The starting design was a 120-residue nanobody that sat against its target, a YchJ-like middle NTF2-like domain-containing protein from Micrococcales, mainly through its CDR3 loop. Every structure and change in binding described here was computed, not measured.

Target sequence: MFSDMANRDAADSRDSIATAEGLMRSRFEAYRDGDAAWVLRSWHPSTRPSEVDLGDGPTWRRLQIVDTVAGGEGDTEGVVEFRASYMDDGVAGVMQERSRFVRESGRWFYLDGVVR

Starting nanobody: QVQLVESGGGMVQPGGSLRLSCAASGFTSDDYIDSWVRRAPGKGPEWVSDITGLGGTTWYADSVKGRFTISRDNAKNTLYLQMNSLKPEDTALYYCARRVSISLNMRRHWGQGTQVTVSS

In silico complex, binder last:
Amino acid sequence: MFSDMANRDAADSRDSIATAEGLMRSRFEAYRDGDAAWVLRSWHPSTRPSEVDLGDGPTWRRLQIVDTVAGGEGDTEGVVEFRASYMDDGVAGVMQERSRFVRESGRWFYLDGVVR
Amino acid sequence: QVQLVESGGGMVQPGGSLRLSCAASGFTSDDYIDSWVRRAPGKGPEWVSDITGLGGTTWYADSVKGRFTISRDNAKNTLYLQMNSLKPEDTALYYCARRVSISLNMRRHWGQGTQVTVSS
């Protein structure tokens, strides 16, 4: 908890990610790899949870981007719809979310999403 | 403390019916997916059915389509599985589960299970 909060505030080379889709892919990798600091740092402050515990999550397998709306290098807002496959306690599953992203001060942030 | 409690299991003859219930308590999120999962003797878990927390969308494993119906009573915070045309191969310990997700920050909670036995 405390180390994750401190790591969240540190500068990160992924701060320069240029697109909403790129951010979505980096966040999936962070969830898959247990990188809670990047999950929190890439989350917009207005919607960010106070902490995440990735040790209690599923084993994430693959990400598929199924749609994007805006979110390019010249944009300040974007939508990315994705499917993410996982294994949890021996049960395979897929989640799908349509996620909103915003760019502020040169950085993309995950804002929120609707799980389908 | 969140809790899921299954009930409604029992013994039934082939062709019979049962309705399982799963009472949920202590959860604060409205954004969740509820599931039934079963474990037959000597086998691993087998997904049976999902329903969204607001009850709008349902999914079923091929092995139970047309025979089982998942539903919710949101006023009672209770999940149901109506099981019709039961077969011996439906014999299993049936669990309910709730997946609470905010983005990929997903947590799954399990009940302790209720036994269903289908035998002549």

Residues are numbered sequentially along each chain, with no antibody scheme. At the center of the interface, the binder's L104 nestled among target residues F28, Y31, W60, F82 and M95, flanked by its CDR3 neighbors I102, S103, N105 and M106. Binder arginines R99 and R108 made polar contacts around the target's Y86 and D88, while framework residues P45 and W110 met the target from D89 to V91.

The first candidate carried two CDR3 mutations, M106L and R108V. The methionine had rested on target P58, W60 and Y86, and the arginine had formed a hydrogen bond with Y86 and a salt bridge with D88. The pair was computed to be neutral, so the starting sequence remained the working design. Leucine kept the methionine's partners, while valine simply lay against Y86 and D88. New hydrogen bonds from binder R99 and S103 may have offset the lost polar contacts.

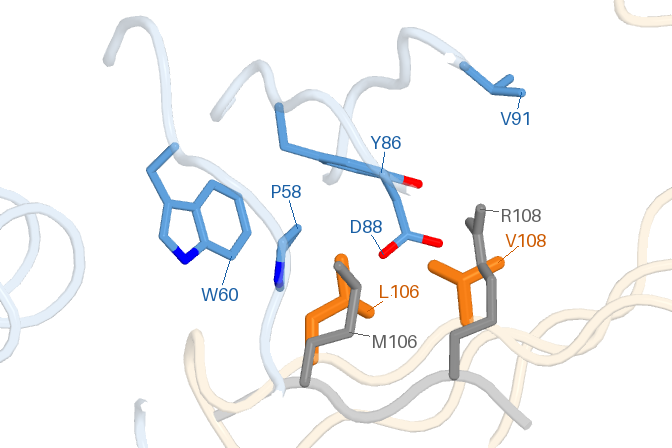
M106L and R108V beside target P58, W60, Y86 and D88, with old side chains in gray, new ones in orange and target residues in blue. The close-ups each come from a single predicted structure, whose polar contacts are dashed; the description keeps to bonds found in a majority of the models.

Next, S103G removed the small CDR3 side chain that leaned on target Y110. This was computed to be unfavorable, and the nanobody could not be placed reliably. Glycine offers no hydroxyl and frees the backbone, which may have loosened the loop.

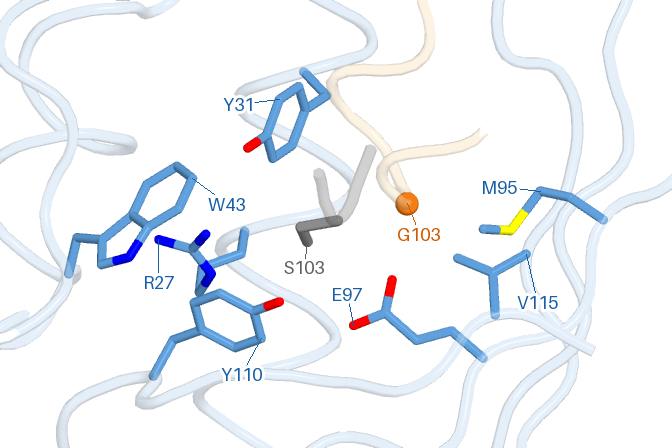
S103G amid target R27, Y31, W43 and Y110.

R99L replaced the arginine near the base of CDR3 that hydrogen-bonded to target Y86. The mutation was computed to be unfavorable. No dependable structure emerged, but leucine's side chain cannot form that bond, a plausible source of the penalty.

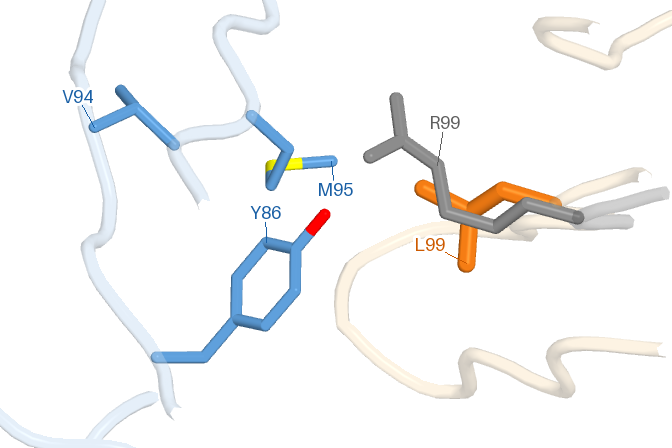
R99L near target Y86, V94 and M95.

Farther along CDR3, I102 touched target W43, and I102L moved the branch in its side chain. The computed effect was neutral, and the mutation was not kept. Leucine reached target P49 as well as W43, but that extra nonpolar contact, along with small shifts elsewhere, brought no net gain.

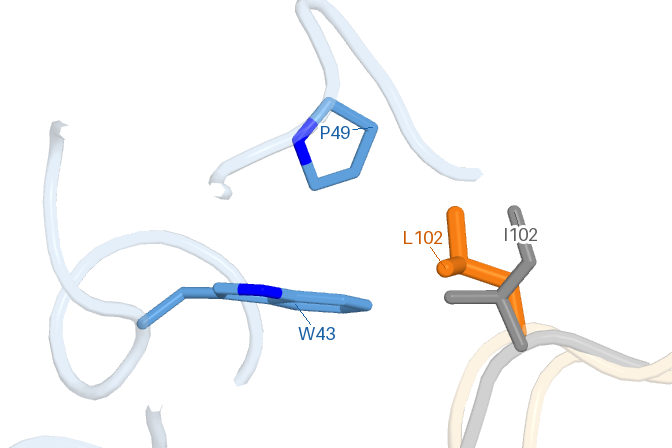
I102L with target W43 and P49.

M106I put a branched side chain where the binder's methionine lay across target P58, W60 and Y86. It too was computed to be neutral and was set aside. Isoleucine met the same partners, suggesting that this patch accepts hydrophobic side chains of several shapes.

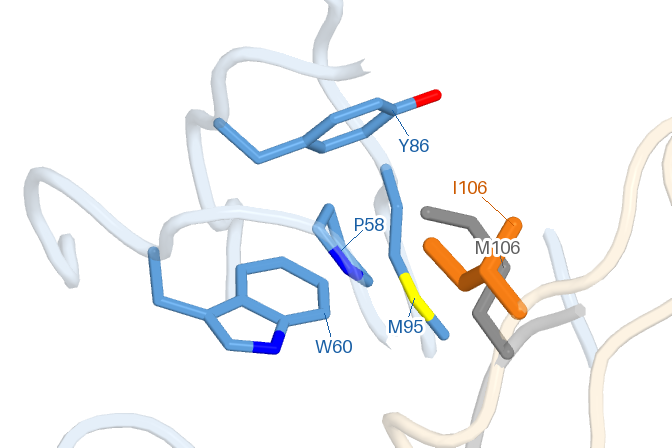
M106I against target P58, W60, Y86 and M95.

The next candidate combined S103H and L104I. The serine had touched target Y110, and the leucine had occupied the largely aromatic pocket around target F28, Y31, W60 and F82. Together they were computed to be strongly unfavorable, with no trustworthy placement of the binder. Histidine's bulk or isoleucine's branch near the backbone could have spoiled a snug fit, though their effects could not be separated.

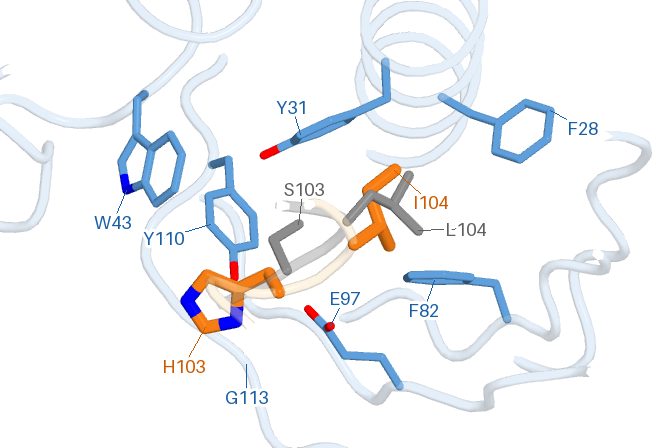
S103H and L104I among target F28, Y31, W43, F82 and Y110.

N105E and R108T came together in CDR3. The asparagine had sat against target Y31 and V52, while the arginine bonded to target Y86 and D88. This candidate was computed to be strongly favorable and became the working design. E105 lay along target V52 and D53 and hydrogen-bonded to the D53 backbone, and T108 hydrogen-bonded to D88. In CDR1, binder D31 gained contact with target V115, and binder I33 with target M95. The nanobody may have settled more fully onto the surface, but this comparison alone could credit neither mutation.

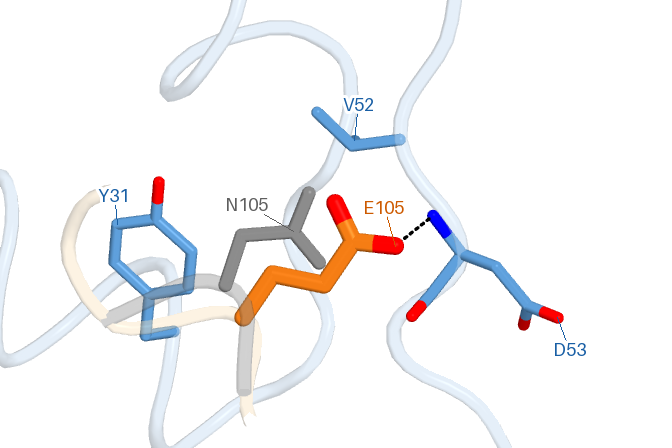
N105E beside target Y31, V52 and D53.

On that background came S101T and L104K. Binder S101 only grazed target M95 and V115, whereas L104 filled the aromatic pocket and hydrogen-bonded through its backbone to target W60. The combination was computed to be highly unfavorable, and no reliable complex was found. Burying a charged lysine among nonpolar rings is costly, making it the likelier cause, although the threonine was not tested alone.

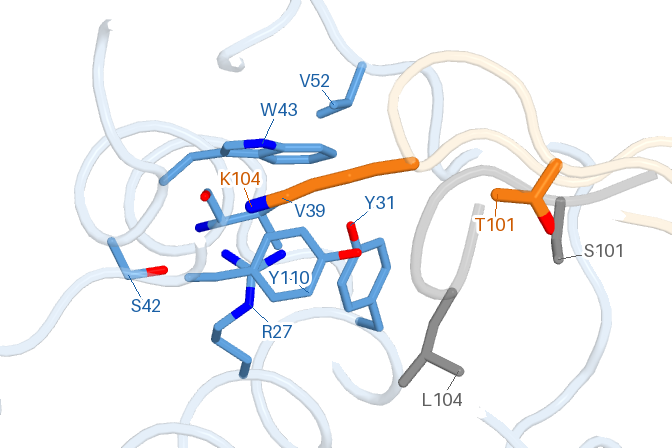
L104K and S101T, laid onto the earlier design's pose, near target R27, Y31, W43 and Y110.

Y32E and E105Y altered two loops at once. In CDR1, Y32 had brushed target V115, and in CDR3, E105 had engaged target V52 and D53. The result was computed to be strongly unfavorable. Y105 kept the bond to the D53 backbone and touched target Y31, V52 and L54, but E32 found no steady partner, and its neighbors D31 and I33 lost contacts. That pattern hints at a disturbed CDR1 without clearing the new tyrosine.

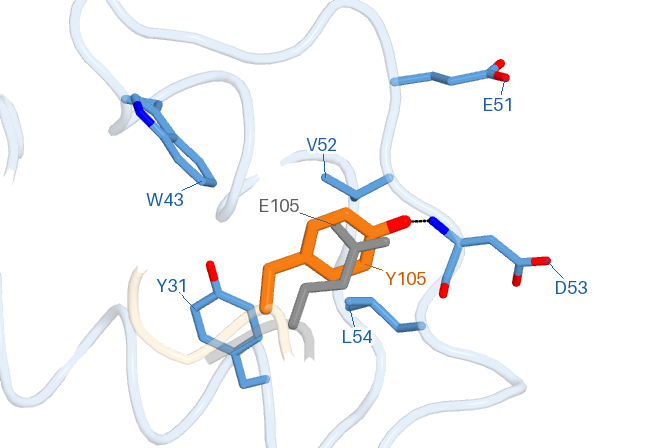
E105Y with target Y31, V52, D53 and L54.

E105N restored the original asparagine in place of the glutamate that lay along target V52 and D53. The reversal was computed to be unfavorable. Asparagine touched only target Y31, and binder T52 lost a hydrogen bond to the backbone of target R116. Glutamate therefore appeared to contribute in its own right, perhaps through its longer reach toward V52 and D53.

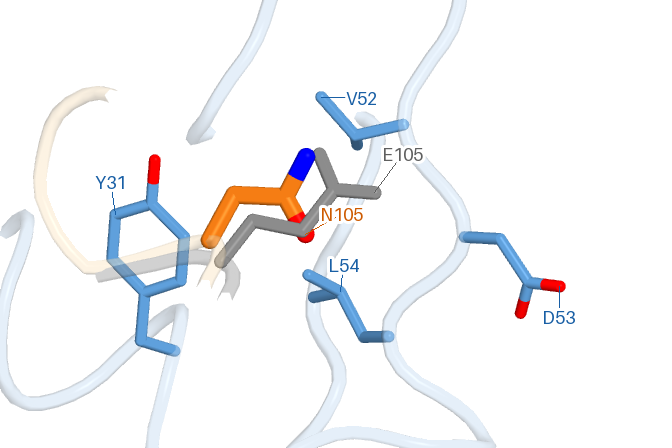
E105N near target Y31, V52, D53 and L54.

Another candidate paired D50A, at a CDR2 residue that scarcely met target V94, with E105K, at the glutamate bonded to the target's D53 backbone. These were computed to be very unfavorable, leaving the binding geometry uncertain. Both make the binder more positive, and lysine cannot accept a hydrogen bond as glutamate can, but either mutation could have been responsible.

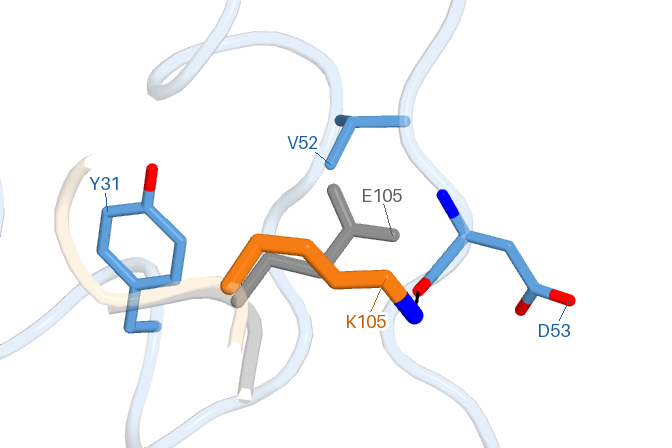
E105K alongside target Y31, V52 and D53.

I102R placed a long, charged side chain where the binder's isoleucine rested on target W43. It was computed to be favorable and joined E105 and T108 in the working design. Arginine lay against target W43 and P49 and hydrogen-bonded to the backbone of E51. Since leucine had also reached P49 without benefit, the polar tip probably made the difference.

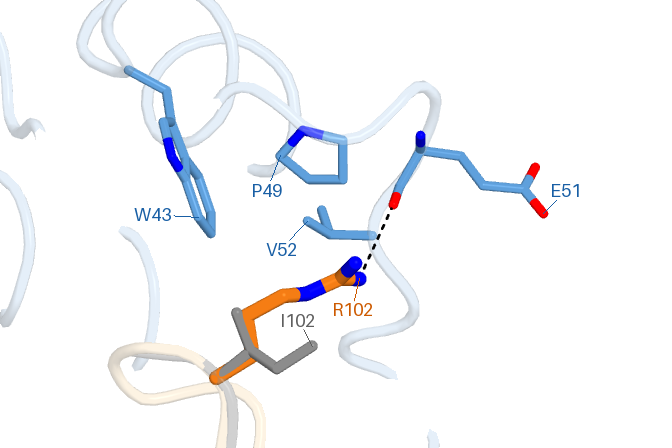
I102R with target W43, P49, E51 and V52.

R102Y then exchanged that arginine, with its contacts to target W43, P49 and E51, for an aromatic residue. The swap was computed to be strongly unfavorable and gave no convincing bound arrangement. A rigid ring may be unable to follow the path that a flexible arginine took to the target backbone.

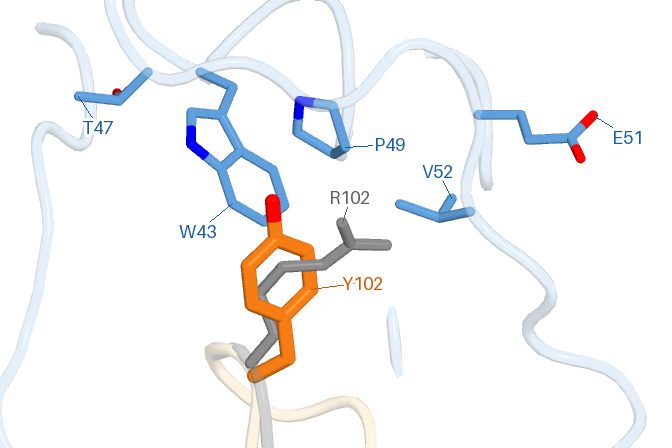
R102Y near target W43, T47, P49 and E51.

In CDR1, I33D introduced an acid where isoleucine pressed on target M95. This was computed to be highly unfavorable. Aspartate only skimmed target V115, and binder V37, T52 and R99 each lost a contact. A carboxylate is expensive to strip of water, and this nonpolar patch probably offered little in return.

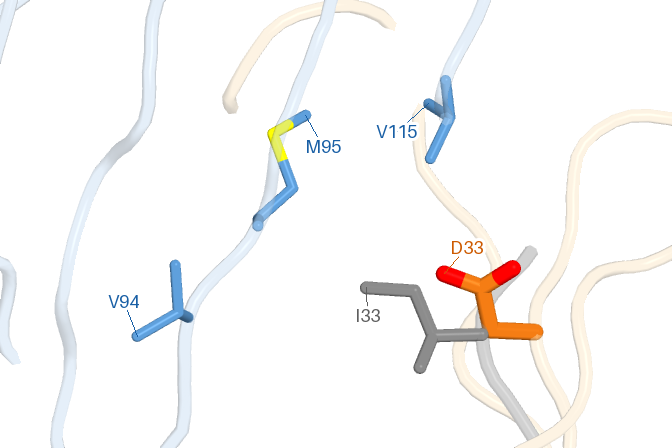
I33D beside target V94, M95 and V115.

Nearby, D31N turned a CDR1 acid into an amide. The aspartate had rested on target V115 and hydrogen-bonded to its backbone. Computed to be favorable, the mutation was carried into the working design. N31 bonded to the backbones of both target G113 and V115 and touched V114, which the binder's L54 now also reached. An amide can donate hydrogen bonds as well as accept them, which likely suited this exposed stretch of backbone.

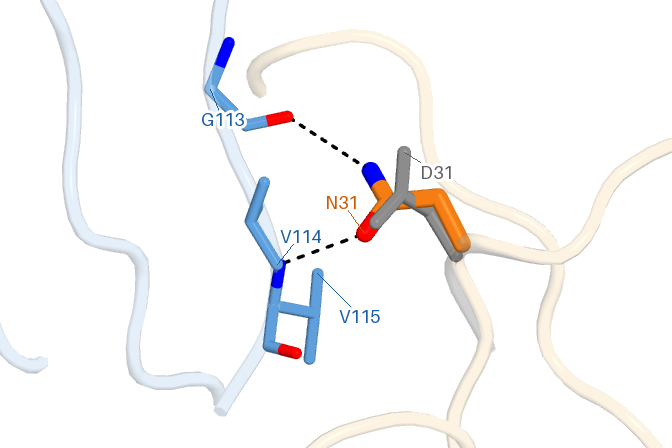
D31N along target G113, V114 and V115.

E105L put a nonpolar side chain in place of the CDR3 glutamate that touched target V52 and bonded to the D53 backbone. The change was computed to be neutral, and glutamate stayed. Leucine settled against target Y31, W43 and V52, apparently making up in hydrophobic contact what it gave away in hydrogen bonding.

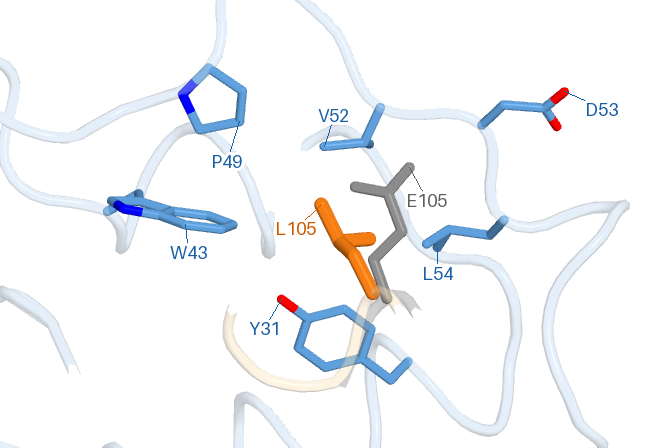
E105L among target Y31, W43, V52 and D53.

T108R returned the starting arginine to the CDR3 position where threonine hydrogen-bonded to target D88. It was computed to be strongly unfavorable. R108 formed a salt bridge with D88, but binder R99 lost the one it had by then made with the same residue. The arginines may have competed for one acid, a reminder to judge a new salt bridge by what it displaces.

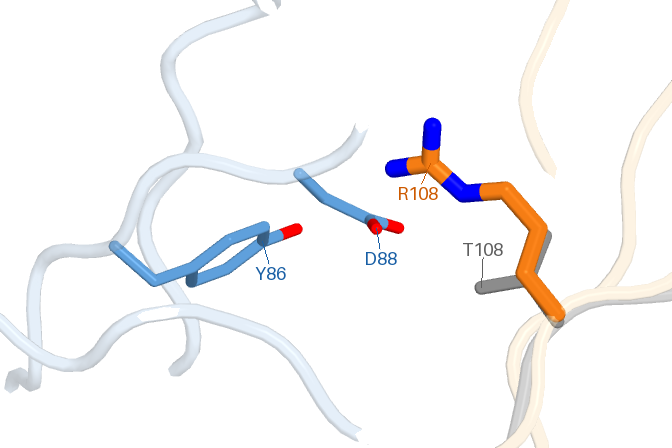
T108R next to target Y86 and D88.

N31Y brought a ring to the CDR1 site where asparagine bonded to the backbones of target G113 and V115. The substitution was computed to be unfavorable. The binder's new tyrosine still lay on target V114 and V115 but made neither hydrogen bond, suggesting that surface contact alone was not enough there.

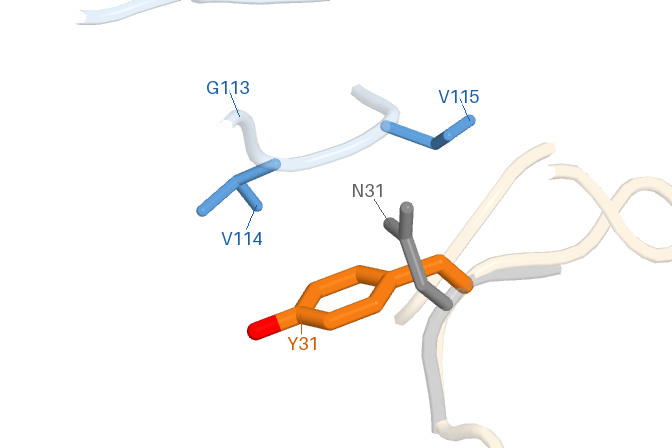
N31Y against target G113, V114 and V115.

I33M replaced the CDR1 isoleucine that sat on target M95 and V115 with a more flexible hydrophobic residue. The effect was computed to be neutral, leaving the working design unchanged. Methionine made only glancing contact with target Y86, V94 and V115. Set beside the aspartate result, this suggested that nonpolar character mattered more here than a tight fit.

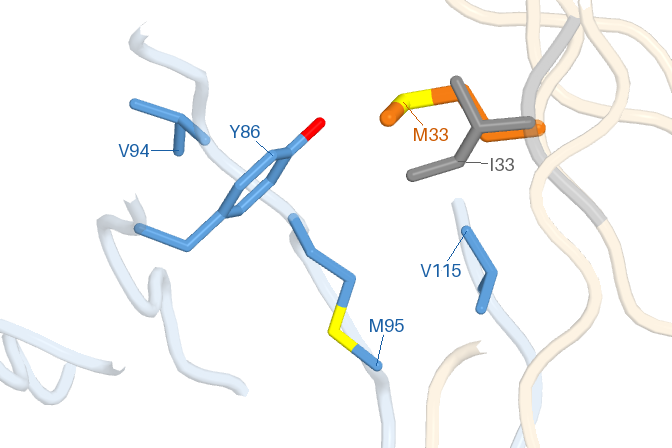
I33M near target Y86, V94, M95 and V115.

The best design overall carried D31N, I102R, N105E and R108T. Relative to the start, this set was computed to be strongly favorable, and its interface was predicted with confidence.

Final nanobody: QVQLVESGGGMVQPGGSLRLSCAASGFTSDNYIDSWVRRAPGKGPEWVSDITGLGGTTWYADSVKGRFTISRDNAKNTLYLQMNSLKPEDTALYYCARRVSRSLEMRTHWGQGTQVTVSS

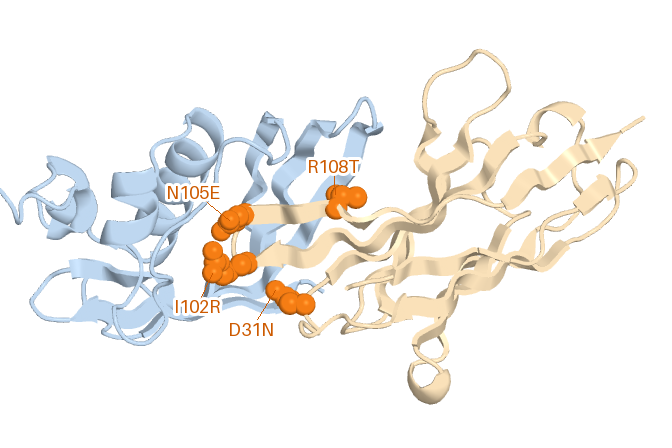
The whole final complex, with the target in pale blue, the binder in pale orange and side chains that differ from the start as orange spheres.

For this target, the predictions favor a hydrophobic CDR3 center ringed by hydrogen bonds, many of them to the target's backbone. Binder L104 fills the pocket of target F28, Y31, W60, F82 and M95, and binder position 106 covers the adjoining patch with methionine or a similar nonpolar residue. Around that center they favor a small serine at 103, an arginine at 102 that reaches the target's E51 backbone, and either glutamate or leucine at 105 beside target V52. Target Y86 and D88 are best served by binder R99 together with a short threonine at 108. In CDR1, they favor asparagine at 31 for the backbone of target G113 and V115, and a nonpolar residue at 33.

The single mutations argue against giving the binder tyrosine at 31 or 102, aspartate at 33, leucine at 99, glycine at 103, asparagine at 105 or arginine at 108. Replacing L104 also looks risky, as does putting lysine or tyrosine at 105, although those changes were only seen alongside another mutation.